The target was the inner membrane protein YgaP-like transmembrane domain-containing protein from Bacillota.

Target sequence: MADLPATNKRVKKHTKEEINLEVKEQIQQNVDYYKNKSPEEISGRLEELDQEWDTERVLEANAASLVIAGSILGATVSRKWNILPGIVGGFLLQHALQGWCPPLSVIRRAGVRTEAEIQEEKNALKELRGDFH

Starting antibody Fv, numbered sequentially along each chain: VH: EVQLVESGGGLVQPGGSLRLSCAASGFDSDLTLAHWVRQAPGKGLEWVASIFVDSSYSSYADSVKGRFTISADTSKNTAYLQMNSLRAEDTAVYYCARTEYKKRGGRIRFNRGLDYWGQGTLVTVSS VL: DIQMTQSPSSLSASVGDRVTITCRASQSIANHLAWYQQKPGKAPKLLIYSGSNLQSGVPSRFSGSRSGTDFTLTISSLQPEDFATYYCQQSFNRRWTFGQGTKVEIK

All binding outcomes here rest on interface scores from predicted structures, so neither structures nor outcomes were measured.

## Round 1: heavy-chain D54G

The heavy-chain replacement D54G, in CDR-H2, reduced predicted binding relative to the starting design. The aspartate had lain against target Y33, hydrogen-bonded to it and formed a salt bridge with target K37. Glycine, having no side chain, only grazed target K37. Elsewhere, heavy-chain K103 moved its hydrogen bond from target Y33 to Y34.

A short acidic side chain can serve a tyrosine hydroxyl and a lysine amine at once, and losing these interactions probably explained the decline. The starting design was kept.

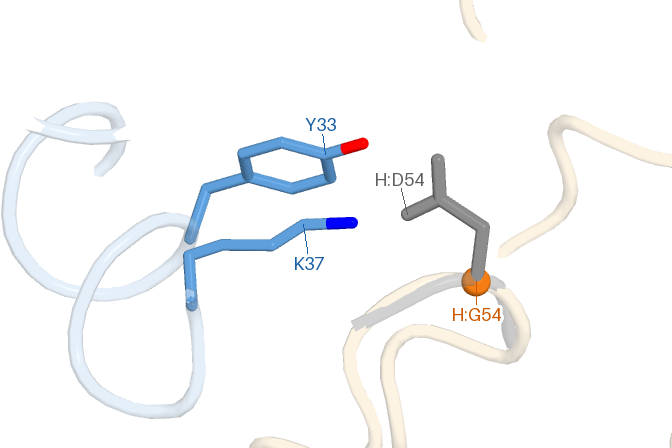
Heavy-chain D54G is shown with target Y33 and K37, with the old side chain in gray, the new residue in orange and the target residues in blue. Here and below, any dashes link polar atoms that lie close in one sampled model; the text counts only contacts that most of the models share.

## Round 2: heavy-chain Y57V

With Y57V, also in heavy-chain CDR-H2, predicted binding was essentially unchanged. The tyrosine had rested on target D32 and K35. Valine kept both contacts and also touched target Y33 and N36.

Other contacts shifted in both directions. Heavy-chain S55 lost its hydrogen bond to the backbone of target Y33, and light-chain R94 lost its salt bridge with target D32. New hydrogen bonds joined heavy-chain R107 to the backbone of target G111, and the backbone of light-chain F92 to target Q29. Gains and losses may have cancelled, and the aromatic ring appeared dispensable. The replacement was not carried forward.

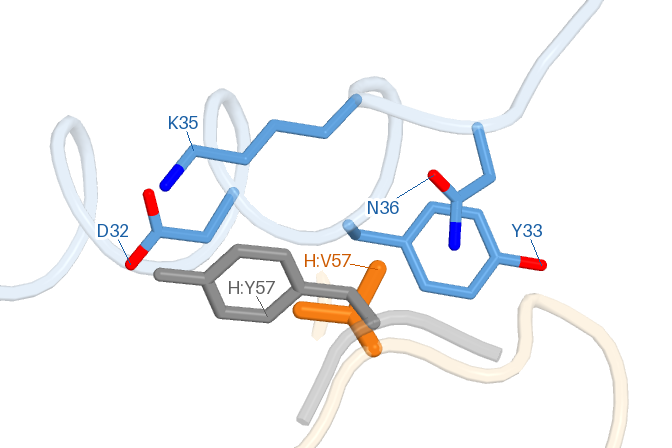
Heavy-chain Y57V is shown beside target D32, Y33, K35 and N36.

## Round 3: heavy-chain F52L and D54F

Two heavy-chain CDR-H2 replacements, F52L and D54F, together gave a design far inferior by the score. Both original residues had contacted target Y33, and the aspartate had also paired with target K37. The variant could not be placed reliably on the target, so its contacts were unknown.

Exchanging a flat ring for leucine while putting a bulky nonpolar group beside a lysine could plausibly have disrupted this patch, but the share of each replacement could not be separated. Both were discarded.

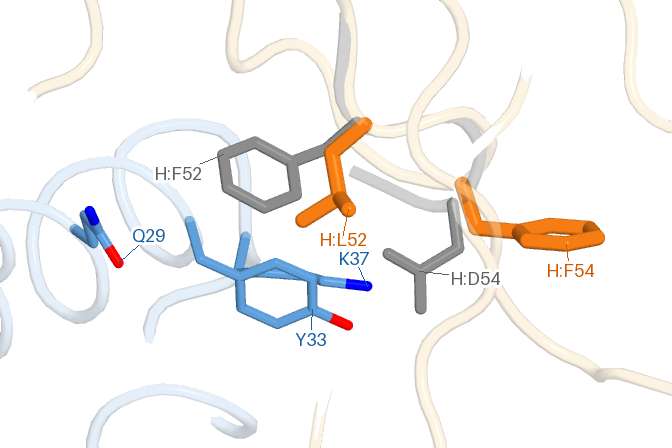
Heavy-chain F52L and D54F are laid onto the earlier design's pose, with target Q29, Y33 and K37.

## Round 4: heavy-chain I108T

In heavy-chain CDR-H3, I108T was expected to reduce affinity sharply. The isoleucine had pressed against target Y33 while its backbone hydrogen-bonded to target N30. No trustworthy arrangement of the complex emerged with threonine.

Both residues branch at the beta carbon, but threonine is smaller and carries a hydroxyl. Since either could in principle make the backbone bond, the loss of nonpolar surface against the tyrosine was the likelier cause. Isoleucine stayed.

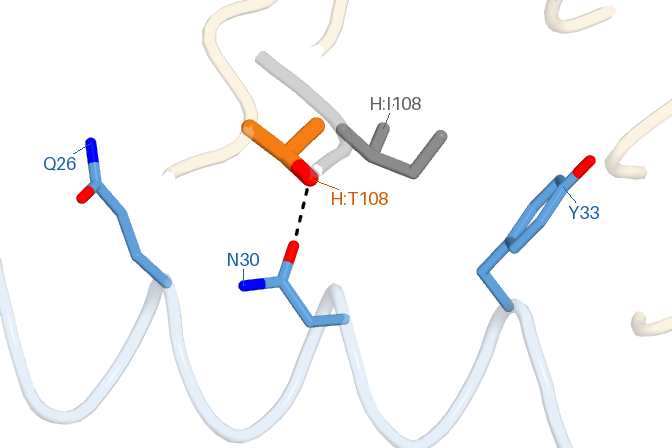
Heavy-chain I108T is shown near target Q26, N30 and Y33.

## Round 5: heavy-chain Y57L

The heavy-chain Y57L variant was inferior by the score to the starting design, still the best design so far. Leucine retained the tyrosine's contact with target D32 but not that with target K35. Its heavy-chain neighbours S55 and S56 lost their hydrogen bonds to target Y33 and N36, respectively, and light-chain R94 came away from target Q29. The hydrogen bonds gained in round 2 appeared here too.

Valine had been tolerated, so smaller size alone was an unlikely explanation. Unlike leucine, it had preserved the contacts with target K35 and N36, which suggested that side-chain shape affected how this loop sat. Tyrosine was retained.

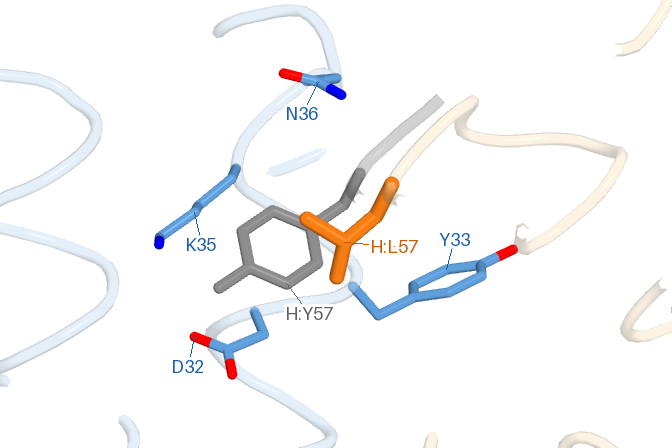
Heavy-chain Y57L appears with target D32, Y33, K35 and N36.

## Round 6: heavy-chain D54M

Predicted binding was reduced by heavy-chain D54M. Methionine made only glancing contact with target Y33 and K37, replacing neither the aspartate's hydrogen bond nor its salt bridge. Heavy-chain K103 again lost its hydrogen bond to target Y33.

Removing this side chain and substituting a longer nonpolar one had now both been unfavorable. The position therefore seemed to need the polar chemistry of aspartate more than bulk, and the replacement was dropped.

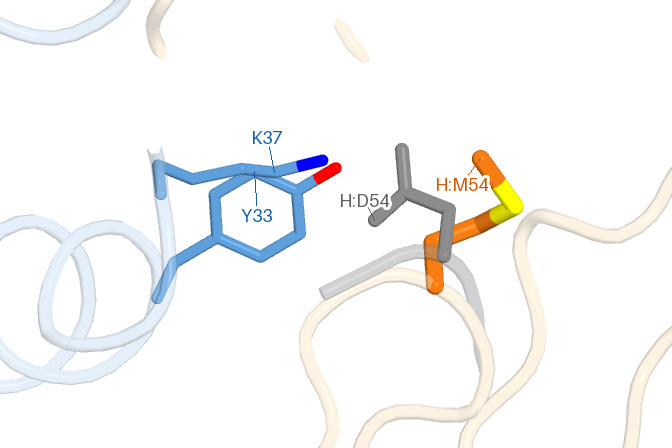
Heavy-chain D54M is drawn beside target Y33 and K37.

## Round 7: heavy-chain F110V

The heavy-chain replacement F110V, in CDR-H3, improved predicted binding. Valine lay against target Q29, as phenylalanine had, and the differences appeared elsewhere in the loop. Heavy-chain I108 gained contact with target N30 and heavy-chain R107 with target R45, while heavy-chain G105 gave up its backbone hydrogen bond to target R45.

A compact side chain may have let the loop settle more closely against the target helix. A replacement can thus keep its own partner and still alter what its neighbours touch. This variant became the best design so far.

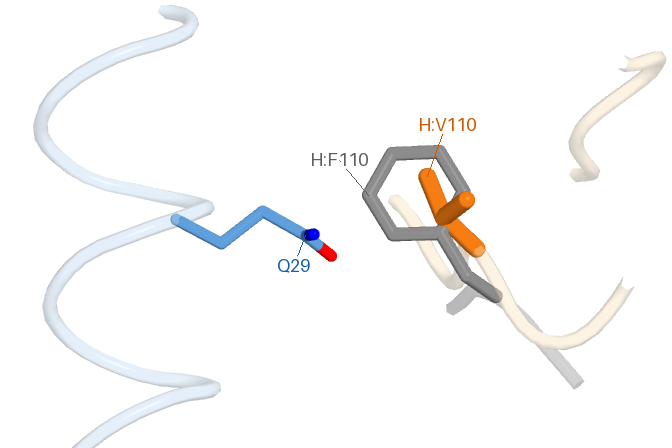
Heavy-chain F110V is shown with target Q29.

## Round 8: light-chain A30L and F92L

The light-chain replacements A30L in CDR-L1 and F92L in CDR-L3 were together expected to enhance affinity over the round 7 design. At light-chain position 30, alanine had reached only target E18, whereas leucine covered target E18, L21 and E22. At light-chain position 92, phenylalanine had spanned target L21, E22 and E25, and leucine kept only the last. Target E25 also gained a hydrogen bond from the backbone of light-chain N93 and a salt bridge with light-chain R94.

In effect, one loop took over part of the helix from the other. Leucine can pack against both another leucine and the carbon stems of glutamates, which may have suited this surface. Neither replacement was tested alone, so the credit belonged to the pair, and both joined heavy-chain F110V in the best design so far.

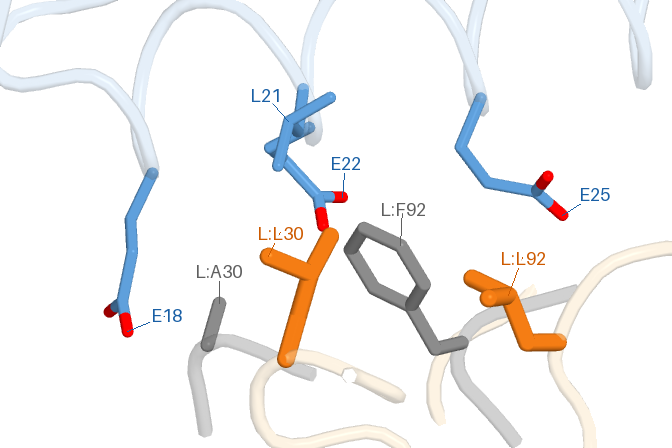
Light-chain A30L and F92L are shown along target E18, L21, E22 and E25.

## Round 9: heavy-chain F52W

Heavy-chain F52W was inferior by the score to the best design so far. Tryptophan rested on target Y33 just as phenylalanine had. The only other change was that heavy-chain K103 no longer sat close to target K37, and separating two positive charges should, if anything, have helped. The contacts did not explain this result, and phenylalanine was kept.

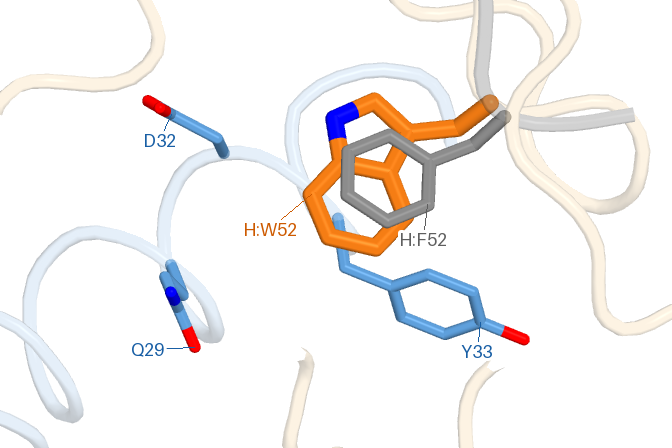
Heavy-chain F52W appears beside target Q29, D32 and Y33.

## Round 10: heavy-chain Y57F and G105R

Combining heavy-chain Y57F in CDR-H2 with G105R in CDR-H3 reduced predicted binding. Phenylalanine preserved the tyrosine's contacts with target D32 and K35. The glycine had only brushed target E48, while the arginine made a backbone hydrogen bond to target R45.

These contacts offered no clear reason for the decline. Extra positive charge near target R45, lost glycine flexibility or the missing tyrosine hydroxyl could each have contributed. Neither replacement was adopted.

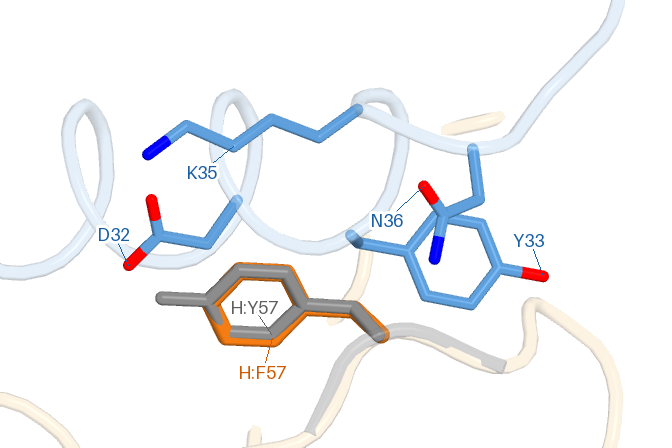
Heavy-chain Y57F is shown with target D32, Y33, K35 and N36.

## Round 11: heavy-chain G106N

With heavy-chain G106N, in CDR-H3, predicted binding was greatly reduced. Asparagine kept the glycine's backbone hydrogen bonds to target Y34 and E48 and added packing against target R45 and E48. Further along the loop, however, heavy-chain I108 lost its packing against target N30, and heavy-chain V110 lost a backbone hydrogen bond to target Q29.

Glycine permits tight turns and close approaches, so adding a side chain may have displaced the rest of the loop. More contact at the replaced position did not mean a better interface overall, and glycine stayed.

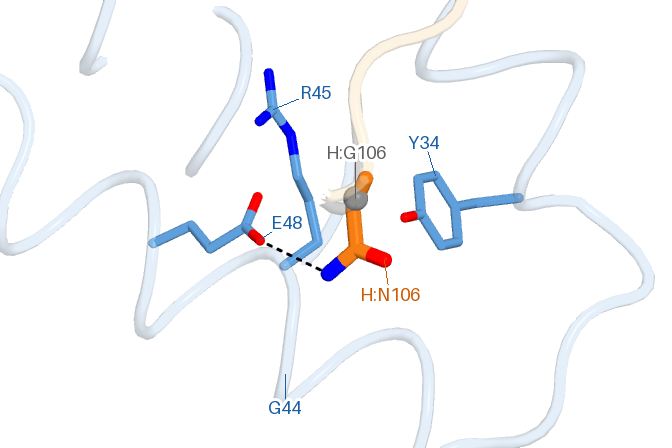
Heavy-chain G106N is drawn among target Y34, G44, R45 and E48.

## Round 12: light-chain L92G and R94K

The light-chain CDR-L3 pair L92G and R94K proved far inferior by the score. Leucine had packed against target E25, which glycine scarcely reached. Arginine had formed salt bridges with target E25 and D32 and lain along target Q28, Q29 and D32. Lysine kept none of this and sat near the like charge of target K35. Light-chain N93 also lost its backbone hydrogen bond to target E25.

Keeping the positive charge thus did not keep the contacts. Lost packing, a looser loop and charge repulsion were all possible causes, and both replacements were rejected.

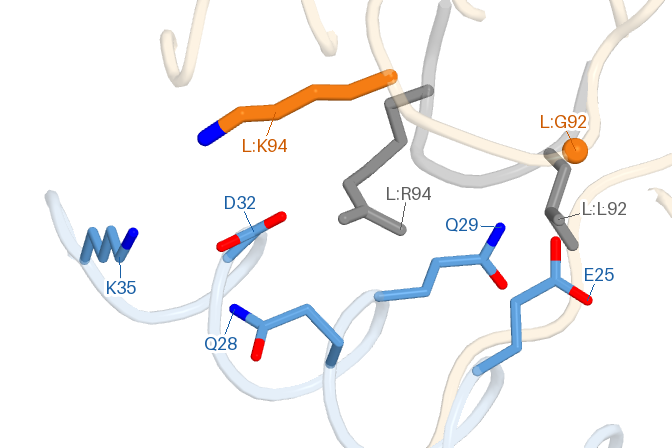
Light-chain L92G and R94K are shown with target E25, Q28, Q29, D32 and K35.

## Round 13: heavy-chain I108T

Heavy-chain I108T, this time made on the round 8 design, was again expected to reduce affinity severely. Here the isoleucine had packed against target N30 as well as Y33, alongside its backbone hydrogen bond to target N30. With threonine, the position of the antibody once more became uncertain.

The same result in two backgrounds strengthened the inference that this site needed a substantial nonpolar side chain. The best design so far was unchanged.

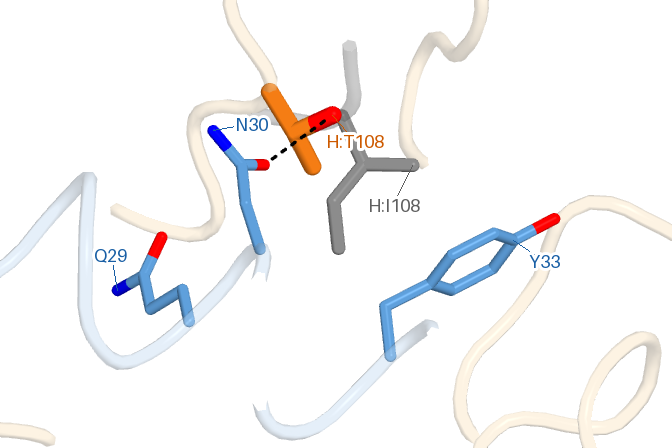
Heavy-chain I108T appears with target Q29, N30 and Y33.

## Round 14: light-chain R94F

Light-chain R94F left predicted binding about the same. Phenylalanine made only marginal contact with target D32, giving up the arginine's salt bridges to target E25 and D32 and its packing along the helix.

The contacts did not account for so little change, although exposed salt bridges often contribute little because water competes for the charges. Loss of the arginine alone therefore seemed unlikely to explain round 12, leaving the glycine, the lysine or their combination as candidates. The replacement was not carried forward.

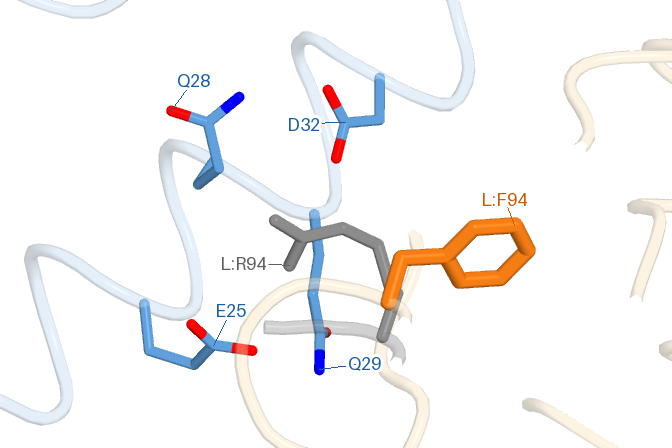
Light-chain R94F is shown beside target E25, Q28, Q29 and D32.

## The final design and what the predictions favored

The best design overall came from round 8 and carried heavy-chain F110V with light-chain A30L and F92L. It was far superior to the starting design by the score, and its interface was predicted with moderate confidence.

Final sequences: VH: EVQLVESGGGLVQPGGSLRLSCAASGFDSDLTLAHWVRQAPGKGLEWVASIFVDSSYSSYADSVKGRFTISADTSKNTAYLQMNSLRAEDTAVYYCARTEYKKRGGRIRVNRGLDYWGQGTLVTVSS VL: DIQMTQSPSSLSASVGDRVTITCRASQSILNHLAWYQQKPGKAPKLLIYSGSNLQSGVPSRFSGSRSGTDFTLTISSLQPEDFATYYCQQSLNRRWTFGQGTKVEIK

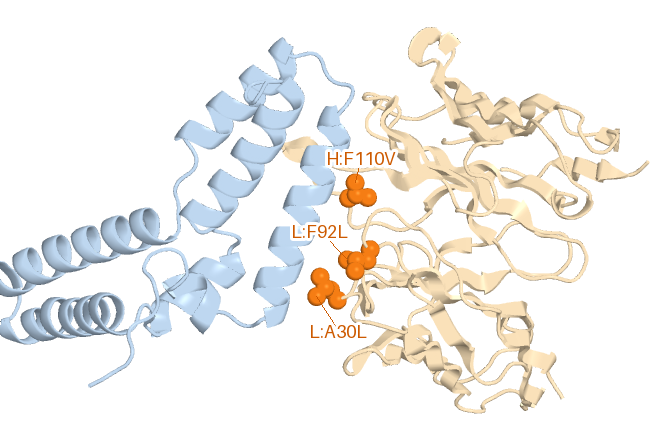
The whole final complex is shown with the target in pale blue, the binder in pale orange and the side chains that differ from the start as orange spheres.

The modelled interface centred on target Y33, surrounded by heavy-chain F52, D54, S55, Y101, K103 and I108. In this heavy-chain cluster, the predictions favored nonpolar isoleucine at 108, phenylalanine over tryptophan at 52, and hydrogen-bonding aspartate at 54. In the final model, that aspartate met target K37 through a backbone hydrogen bond in place of the original salt bridge. Heavy-chain CDR-H3 also fared best with glycine at 106 and compact valine at 110.

Along the largely acidic helix from target E18 to E25, the predictions favored leucines at light-chain 30 and 92 as a pair. Light-chain H32 and R66 supplied polar contacts to target E22 and E18, respectively, but were never varied. There was some freedom at light-chain 94, which accepted phenylalanine, and at heavy-chain 57, which accepted valine but not leucine.

The predictions argued most strongly against a small polar residue at heavy-chain 108, asparagine at heavy-chain 106, heavy-chain F52L with D54F, and light-chain L92G with R94K. They also disfavored glycine or methionine at heavy-chain 54, and heavy-chain Y57F with G105R. Overall, they favored preserving the cluster around target Y33 and fitting aliphatic side chains to the helix leading up to it.